# Mutating a minibinder against a Mycobacteriales DUF2867 domain-containing protein

Target sequence: MERLSYIDEHARSIAANRDRVWQALLNVVCKDPADPATVPAGFVLDAAEAPSRLALSGQHWFSRYALIFELDEQDANRTRVRARSLANFPGLHGKIYRALVIGSGGHRLVVRRLLRRIEAAA

Starting binder: MRERWAEEVDLTDPDLKSAVLVYEFDPDRSEAEVEREAREAAEARAEEARRKGVNVVVRRVSVRRQGDEWRAYVWVEKLPPAQ

Here is the predicted structure of the unmutated complex.
């Protein structure tokens, strides 16, 4: 299970420079915003490239997943945040779990809420 | 030793200010071996970047056991060009 399948991507344009949006992302995601490795339970840090990319991954019972934030400078005071999700759902129980999390729309709501929280913190 | 996302990090990216490189090791290694090997790998990456004109330094290494593997986190920082 080394290669994960693409699930979706959500984006939000935020009226702040990229450094501020990067700090807001860490404030929302990390337990200690000064340490990108302090990610929430269920995730581990795969890479941090300040101020442009934060890659997280994790595993739950029936799913292996990644969540990758990319920050693109649109202009001096506007930044586009893209949250890309990748996952595998192996076996029958994985397929059932996928339907409950992805098919229900729950994943989409969680990711969109994260993007709103990043905007509010910027 | 495996470089998860570390080999995909472009240390010469002009936008880069700092990075955390992540290395994974088999559980049969000692913590000390993991720290040494991760630091050496990151220093090799930083030296390569410096040869290309980008002043990258390794700041610290943190090693943690997570599941059936070691994970080493290496903080690197881009400094102003050397005078």
């Amino acid at each position: 299970m080394e290669r994960l399948s693409y699930i979706d991507e959500h984006a939000r344009s935020i009226a702040a420079n990229r450094d501020r949006v990067w700090q807001a992302l860490l404030n929302v995601v990390c337990k200690d915003p000064a340490d990108p490795a302090t990610v929430p339970a269920g995730f581990v840090l795969d890479a941090a490239e300040a101020p442009s990319r934060l890659a997280l991954s994790g595993q739950h019972w029936f799913s292996r997943y990644a969540l990758i934030f990319e920050l693109d400078e649109q202009d001096a005071n506007r930044t586009r945040v893209r949250a890309r999700s990748l996952a595998n759902f192996p076996g029958l129980h994985g397929k059932i779990y996928r339907a409950l999390v992805i098919g229900s729309g729950g994943h989409r709501l969680v990711v969109r809420r994260l993007l709103r929280r990043i905007e509010a913190a910027a | 030793m495996r470089e998860r996302w570390a080999e995909e990090v472009d240390l010469t990216d002009p936008d880069l200010k700092s990075a955390v490189l992540v290395y994974e090791f088999d559980p049969d290694r000692s913590e000390a071996e993991v720290e040494r090997e991760a630091r050496e790998a990151a220093e090799a990456r930083a030296e390569e970047a410096r040869r290309k004109g980008v002043n990258v330094v390794v700041r610290r290494v943190s090693v943690r056991r997570q599941g059936d593997e070691w994970r080493a986190y290496v903080w690197v920082e881009k400094l102003p060009p050397a005078q």

All structures and effects on binding described here come from computation rather than measurement.

## A6P + E7R

What does A6P + E7R do to the starting binder?

It is expected to enhance affinity, and this mutant becomes the reference. Neither loop position had a steady target contact, and P6 still has none. R7 forms a salt bridge with target E49, which may outweigh repulsion from target R53 nearby.

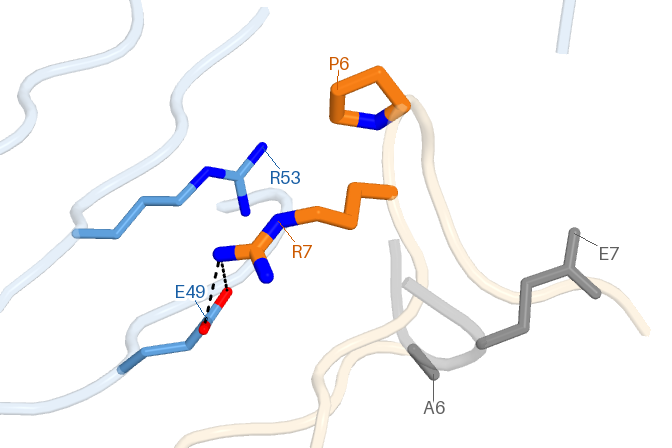
A6P + E7R near target E49 and R53, with the old binder overlaid on the new pose (old side chains gray, new orange, target blue). Dashes in these pictures mark polar contacts in a single prediction; the text goes by what most predictions agree on, which may be fewer bonds.

## W5F + K17E

How does W5F + K17E compare with the reference?

This pair is expected to reduce affinity. In strand 1, F5 trades tryptophan's packing against target I68 for target A47, E49 and R53. In strand 2, E17 turns a salt bridge with target D19 into a meeting of like charges. Either change could be responsible.

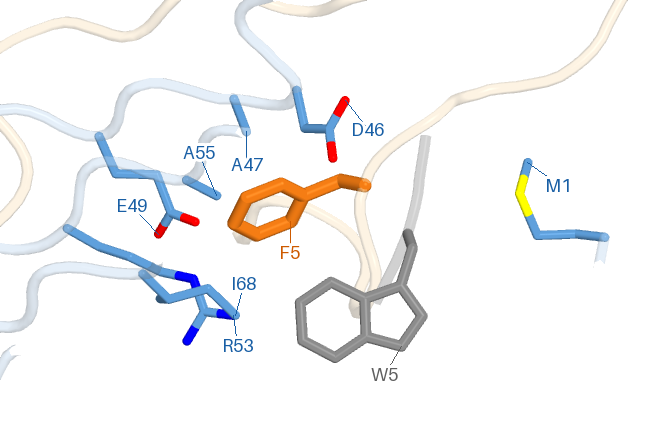
W5F among target A47, E49, R53 and I68.

## D15A + R60E

What follows from D15A + R60E?

Reduced affinity is expected. Loop residue D15 packed against target R18 and formed a salt bridge with it, whereas alanine only grazes it, a plausible cost. In strand 3, E60 loses arginine's faint contact with target D35.

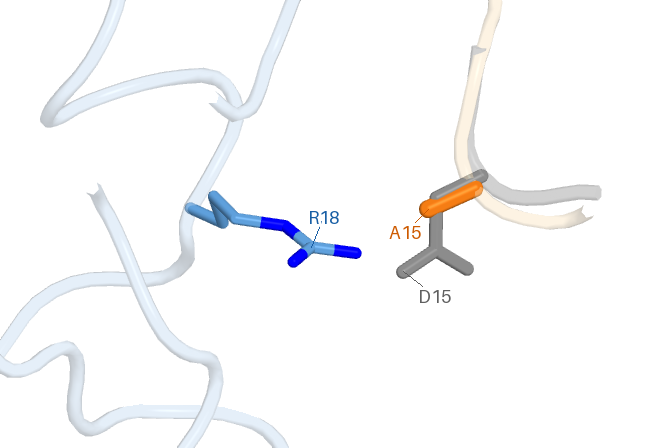
D15A beside target R18.

## K17E + V22T

How does K17E + V22T fare?

It is expected to enhance affinity, so both mutations join the reference. In strand 2, T22 keeps valine's packing against target L45 and D46 and adds a hydrogen bond to the D46 backbone. That bond may offset E17 again giving up the salt bridge with target D19.

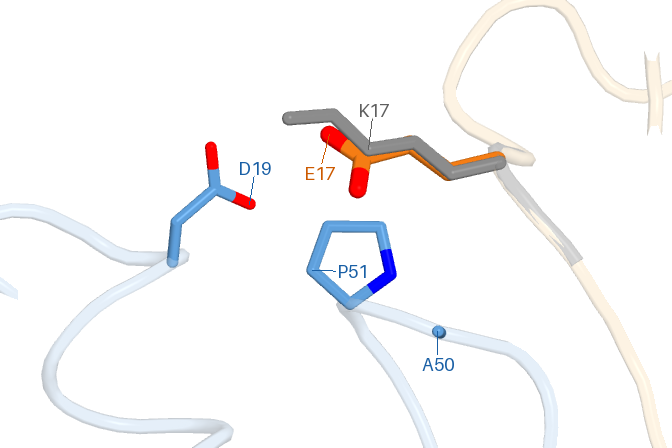
K17E with target D19, A50 and P51.

## R7I + S18L

What happens with R7I + S18L?

Affinity is expected to fall sharply. R7 paired with target E49, which isoleucine cannot do, and S18 in strand 2 shared a backbone hydrogen bond with target A50. The mutant cannot be placed reliably, so its new contacts are unknown.

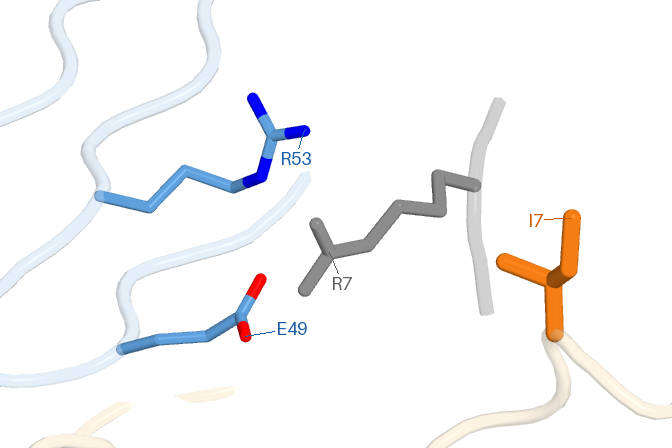
R7I overlaid on the earlier pose, near target E49 and R53.

## R2I + W5E

Does R2I + W5E in strand 1 change affinity?

A reduction is expected. In the current reference, W5 nestles among target L4, D46, A55, A66, I68 and L86. E5 holds no steady contact, probably because a carboxylate suits neither nonpolar neighbors nor aspartate. I2 packs against target Y6 but forfeits arginine's hydrogen bonds to target R3 and N88.

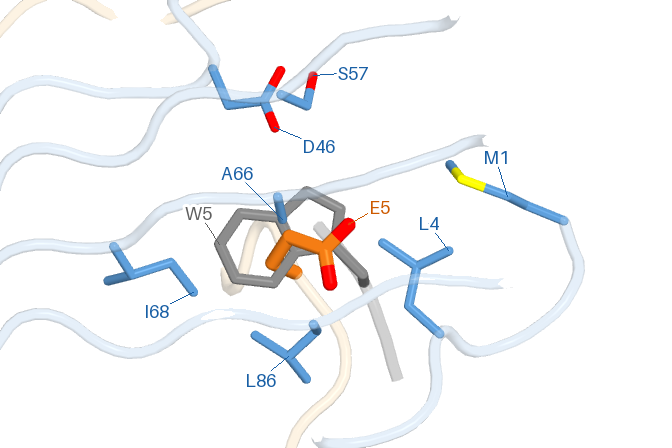
W5E among target L4, D46, A66, I68 and L86.

## R2E + R7H

What is the effect of R2E + R7H?

These mutations are expected to reduce affinity. E2 loses the hydrogen bonds R2 made, and H7 leaves target E49 to brush target D46 and A47. Binder R4 takes over the E49 salt bridge, apparently without making up the difference.

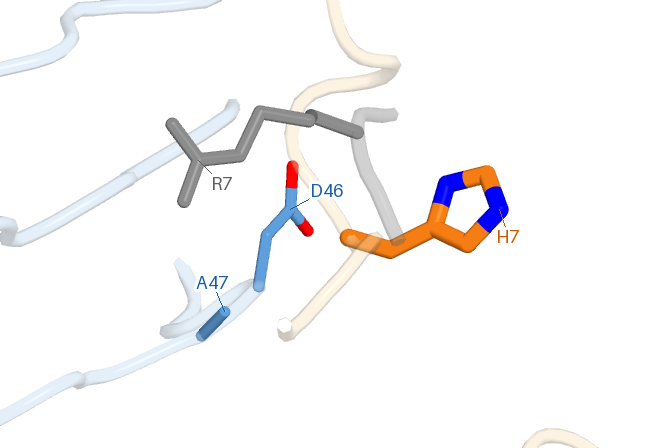
R7H near target D46 and A47, with the old binder overlaid on the new pose.

## R60P + W75M

How does the binder respond to R60P + W75M?

Its affinity is expected to drop greatly. In strand 4, M75 rests against target P36, whereas tryptophan met target D35. Position 60 has no steady contact before or after, but proline may distort strand 3. Binder W5 and T22 also lose packing.

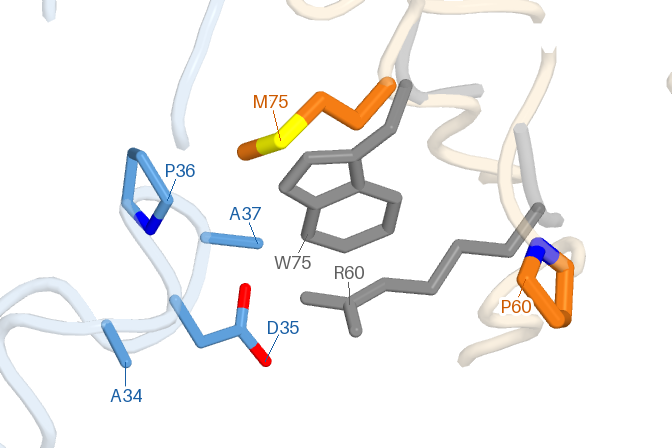
R60P + W75M with target D35, P36 and A37.

## R64Y + R71A

What comes of R64Y + R71A?

The pair is expected to reduce affinity substantially. In strand 3, Y64 exchanges a salt bridge with target D35 for packing against target P36. In strand 4, A71 loses arginine's contact with target V44 and its hydrogen bond to the target L45 backbone. Both losses may matter.

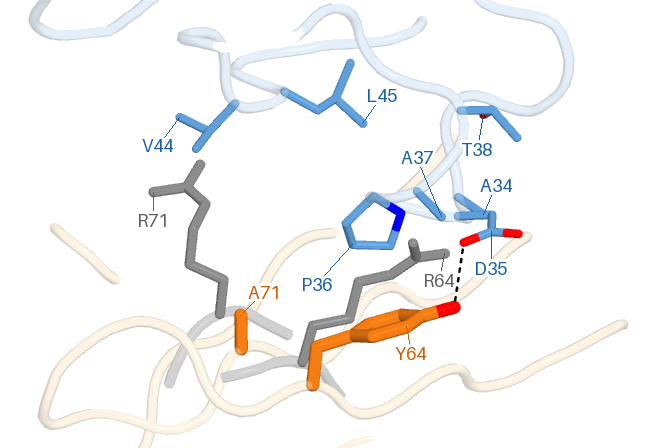
R64Y + R71A near target D35, P36, V44 and L45.

## R7P + T12G

Where does R7P + T12G leave affinity?

Little change is expected, and the reference stays. P7 gives up the salt bridge with target E49 and lies against target A55, while loop position 12 remains without steady contact. New contacts from binder R4, W5 and E8 may compensate.

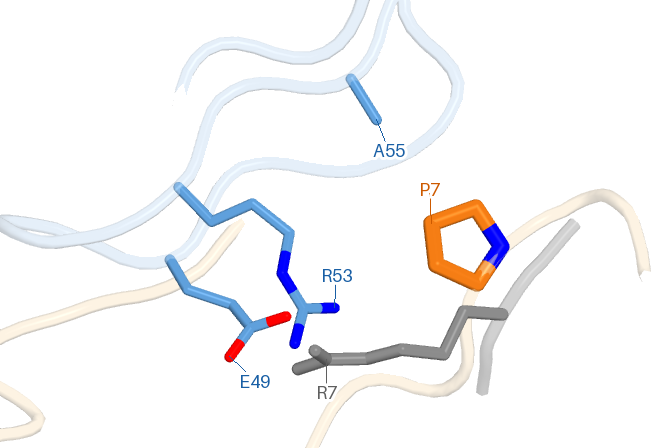
R7P with target E49, R53 and A55.

## M1F + R71Q

What does M1F + R71Q do?

Much lower affinity is expected. M1 only skimmed target S5 and Y6, while R71 engaged target V44 and L45. Glutamine may be too short to do likewise, but no dependable pose emerges to show this.

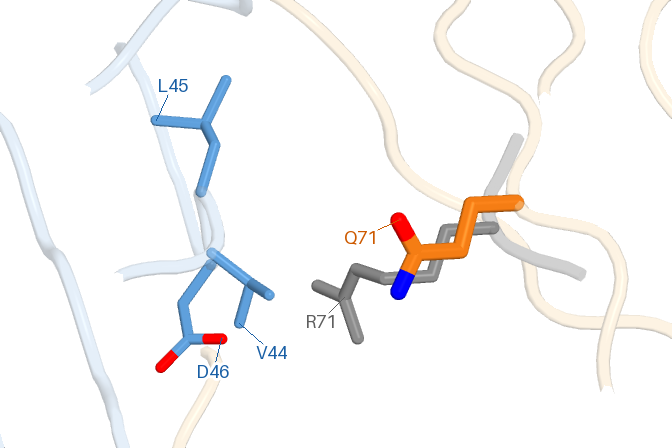
R71Q beside target V44, L45 and D46.

## R4K + E17Q

How does R4K + E17Q turn out?

Affinity is expected to stay about level, and neither mutation is kept. K4 packs against target M1 as arginine did. Q17 replaces the like-charge pairing with target D19 by a hydrogen bond, perhaps balanced by binder R7 losing its salt bridge with target E49.

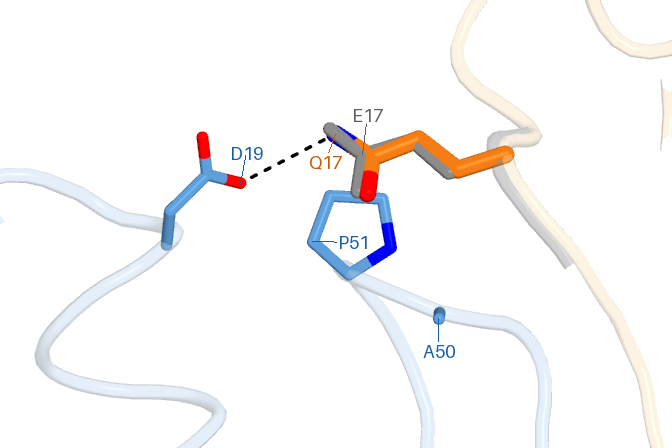
E17Q with target D19, A50 and P51.

## V9N + V20Y

What results from V9N + V20Y?

This mutant is expected to lose much of its affinity. Loop residue V9 lay against target E49, and V20 in strand 2 against target L45 and A48, with a backbone hydrogen bond to the latter. Tyrosine may be too bulky there, though the new pose is too uncertain to tell.

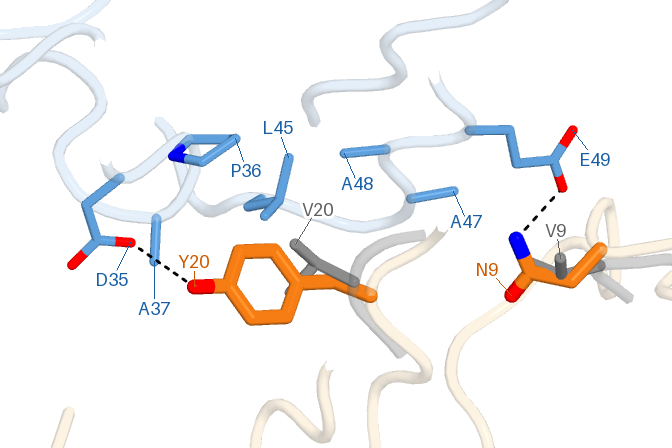
V9N + V20Y near target L45, A48 and E49.

## R4I + Y73F

Does R4I + Y73F make a difference?

It is expected to reduce affinity markedly. Position 4 switches from target M1 to D46, while F73 in strand 4 retains tyrosine's packing against target A37 and L45. These local contacts explain little, but binder W5 also loses target L4, and binder R64 its salt bridge with target D35.

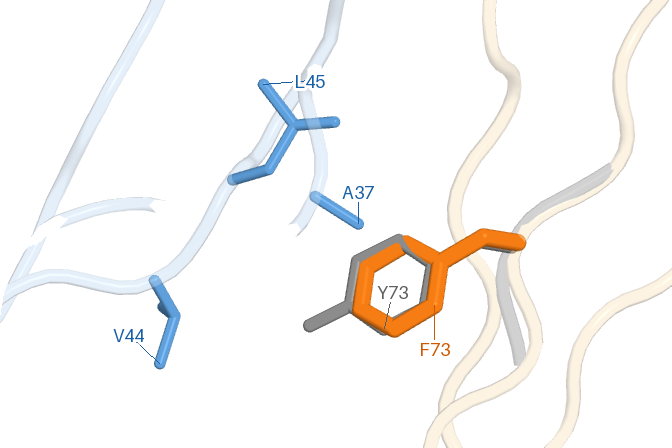
Y73F with target A37, V44 and L45.

## R4V + V9H

How does R4V + V9H perform?

A large reduction in affinity is expected. H9 adds hydrogen bonds to target E49 and packing against target A47, yet binder R7 loses its E49 salt bridge. V4, like I4, moves to target D46 while binder W5 loses target L4, suggesting that strand 1 is displaced.

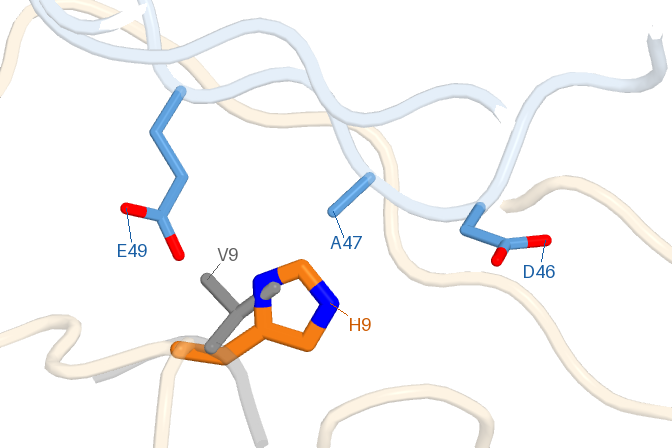
V9H beside target D46, A47 and E49.

## L16A + E17M

What is the outcome of L16A + E17M?

Together they are expected to reduce affinity steeply. Loop residue L16 leaned on target E49, which alanine may not reach. E17 contacted target A50 and P51, and methionine removes its charge near target D19. Without a trustworthy pose, the cause stays unclear.

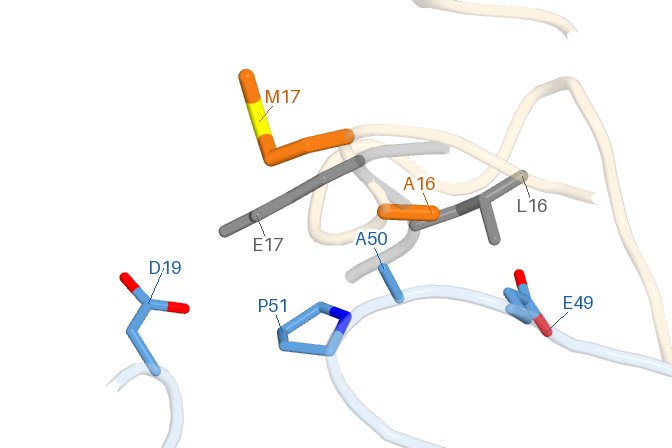
L16A + E17M near target D19, E49, A50 and P51.

## W5F + D15E

What happens with W5F + D15E?

Enhanced affinity is expected, and both mutations are kept. E15 preserves the salt bridge with target R18. Unlike in W5F + K17E, F5 stays against target I68, and it also keeps target E2, L4, D46 and A66. It gains target S57 but loses A55, L86 and the hydrogen bond to D46. The contacts do not clearly explain the gain.

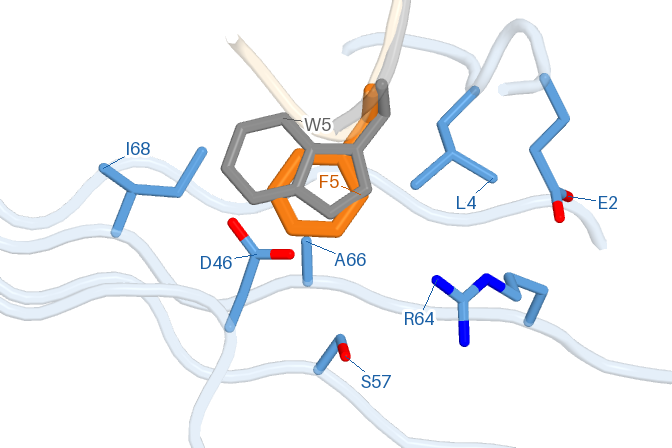
W5F among target E2, L4, D46, S57, A66 and I68.

## What this target wants from a binder

The best design carries W5F + A6P + E7R + D15E + K17E + V22T and is expected to have far higher affinity than the starting binder.

Final sequence: MRERFPREVDLTDPELESAVLTYEFDPDRSEAEVEREAREAAEARAEEARRKGVNVVVRRVSVRRQGDEWRAYVWVEKLPPAQ

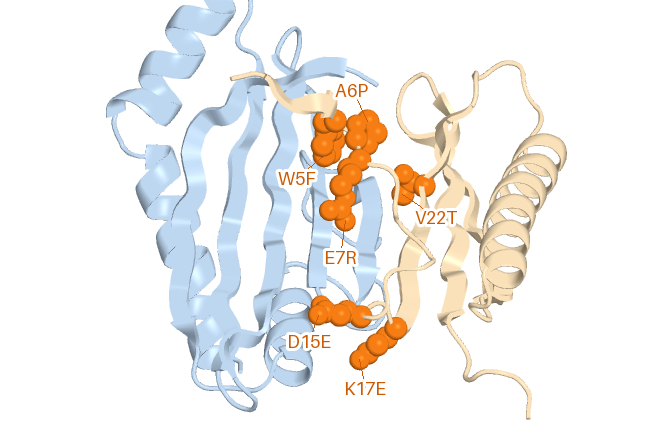
The final complex, with the target pale blue, the binder pale orange and the mutated side chains as orange spheres.

The predictions favor backbone pairing along two stretches: binder strand 1 and the adjoining terminus with target E2, L4 and Y6, and binder strand 2 with target A48 and A50. Since mutations came in pairs, individual side-chain preferences are inferences.

On the binder, the models favor an aromatic ring at 5 against target L4, A66 and I68, compact valine at 20 and threonine at 22 against target L45, and aromatics at 73 and 75 near target A37 and D35. They also favor an acid at 15 facing target R18, and arginines at 2, 7, 64 and 71 reaching the target's R3 backbone, E49, D35 and L45 backbone, respectively. Proline at 7, glutamine at 17 and lysine at 4 appear tolerable.

The predictions argue against an acid at 5, branched nonpolar residues at 4, polar replacements at 9, bulk at 18 or 20, proline in strand 3, and shortened side chains at 15, 16 or 71.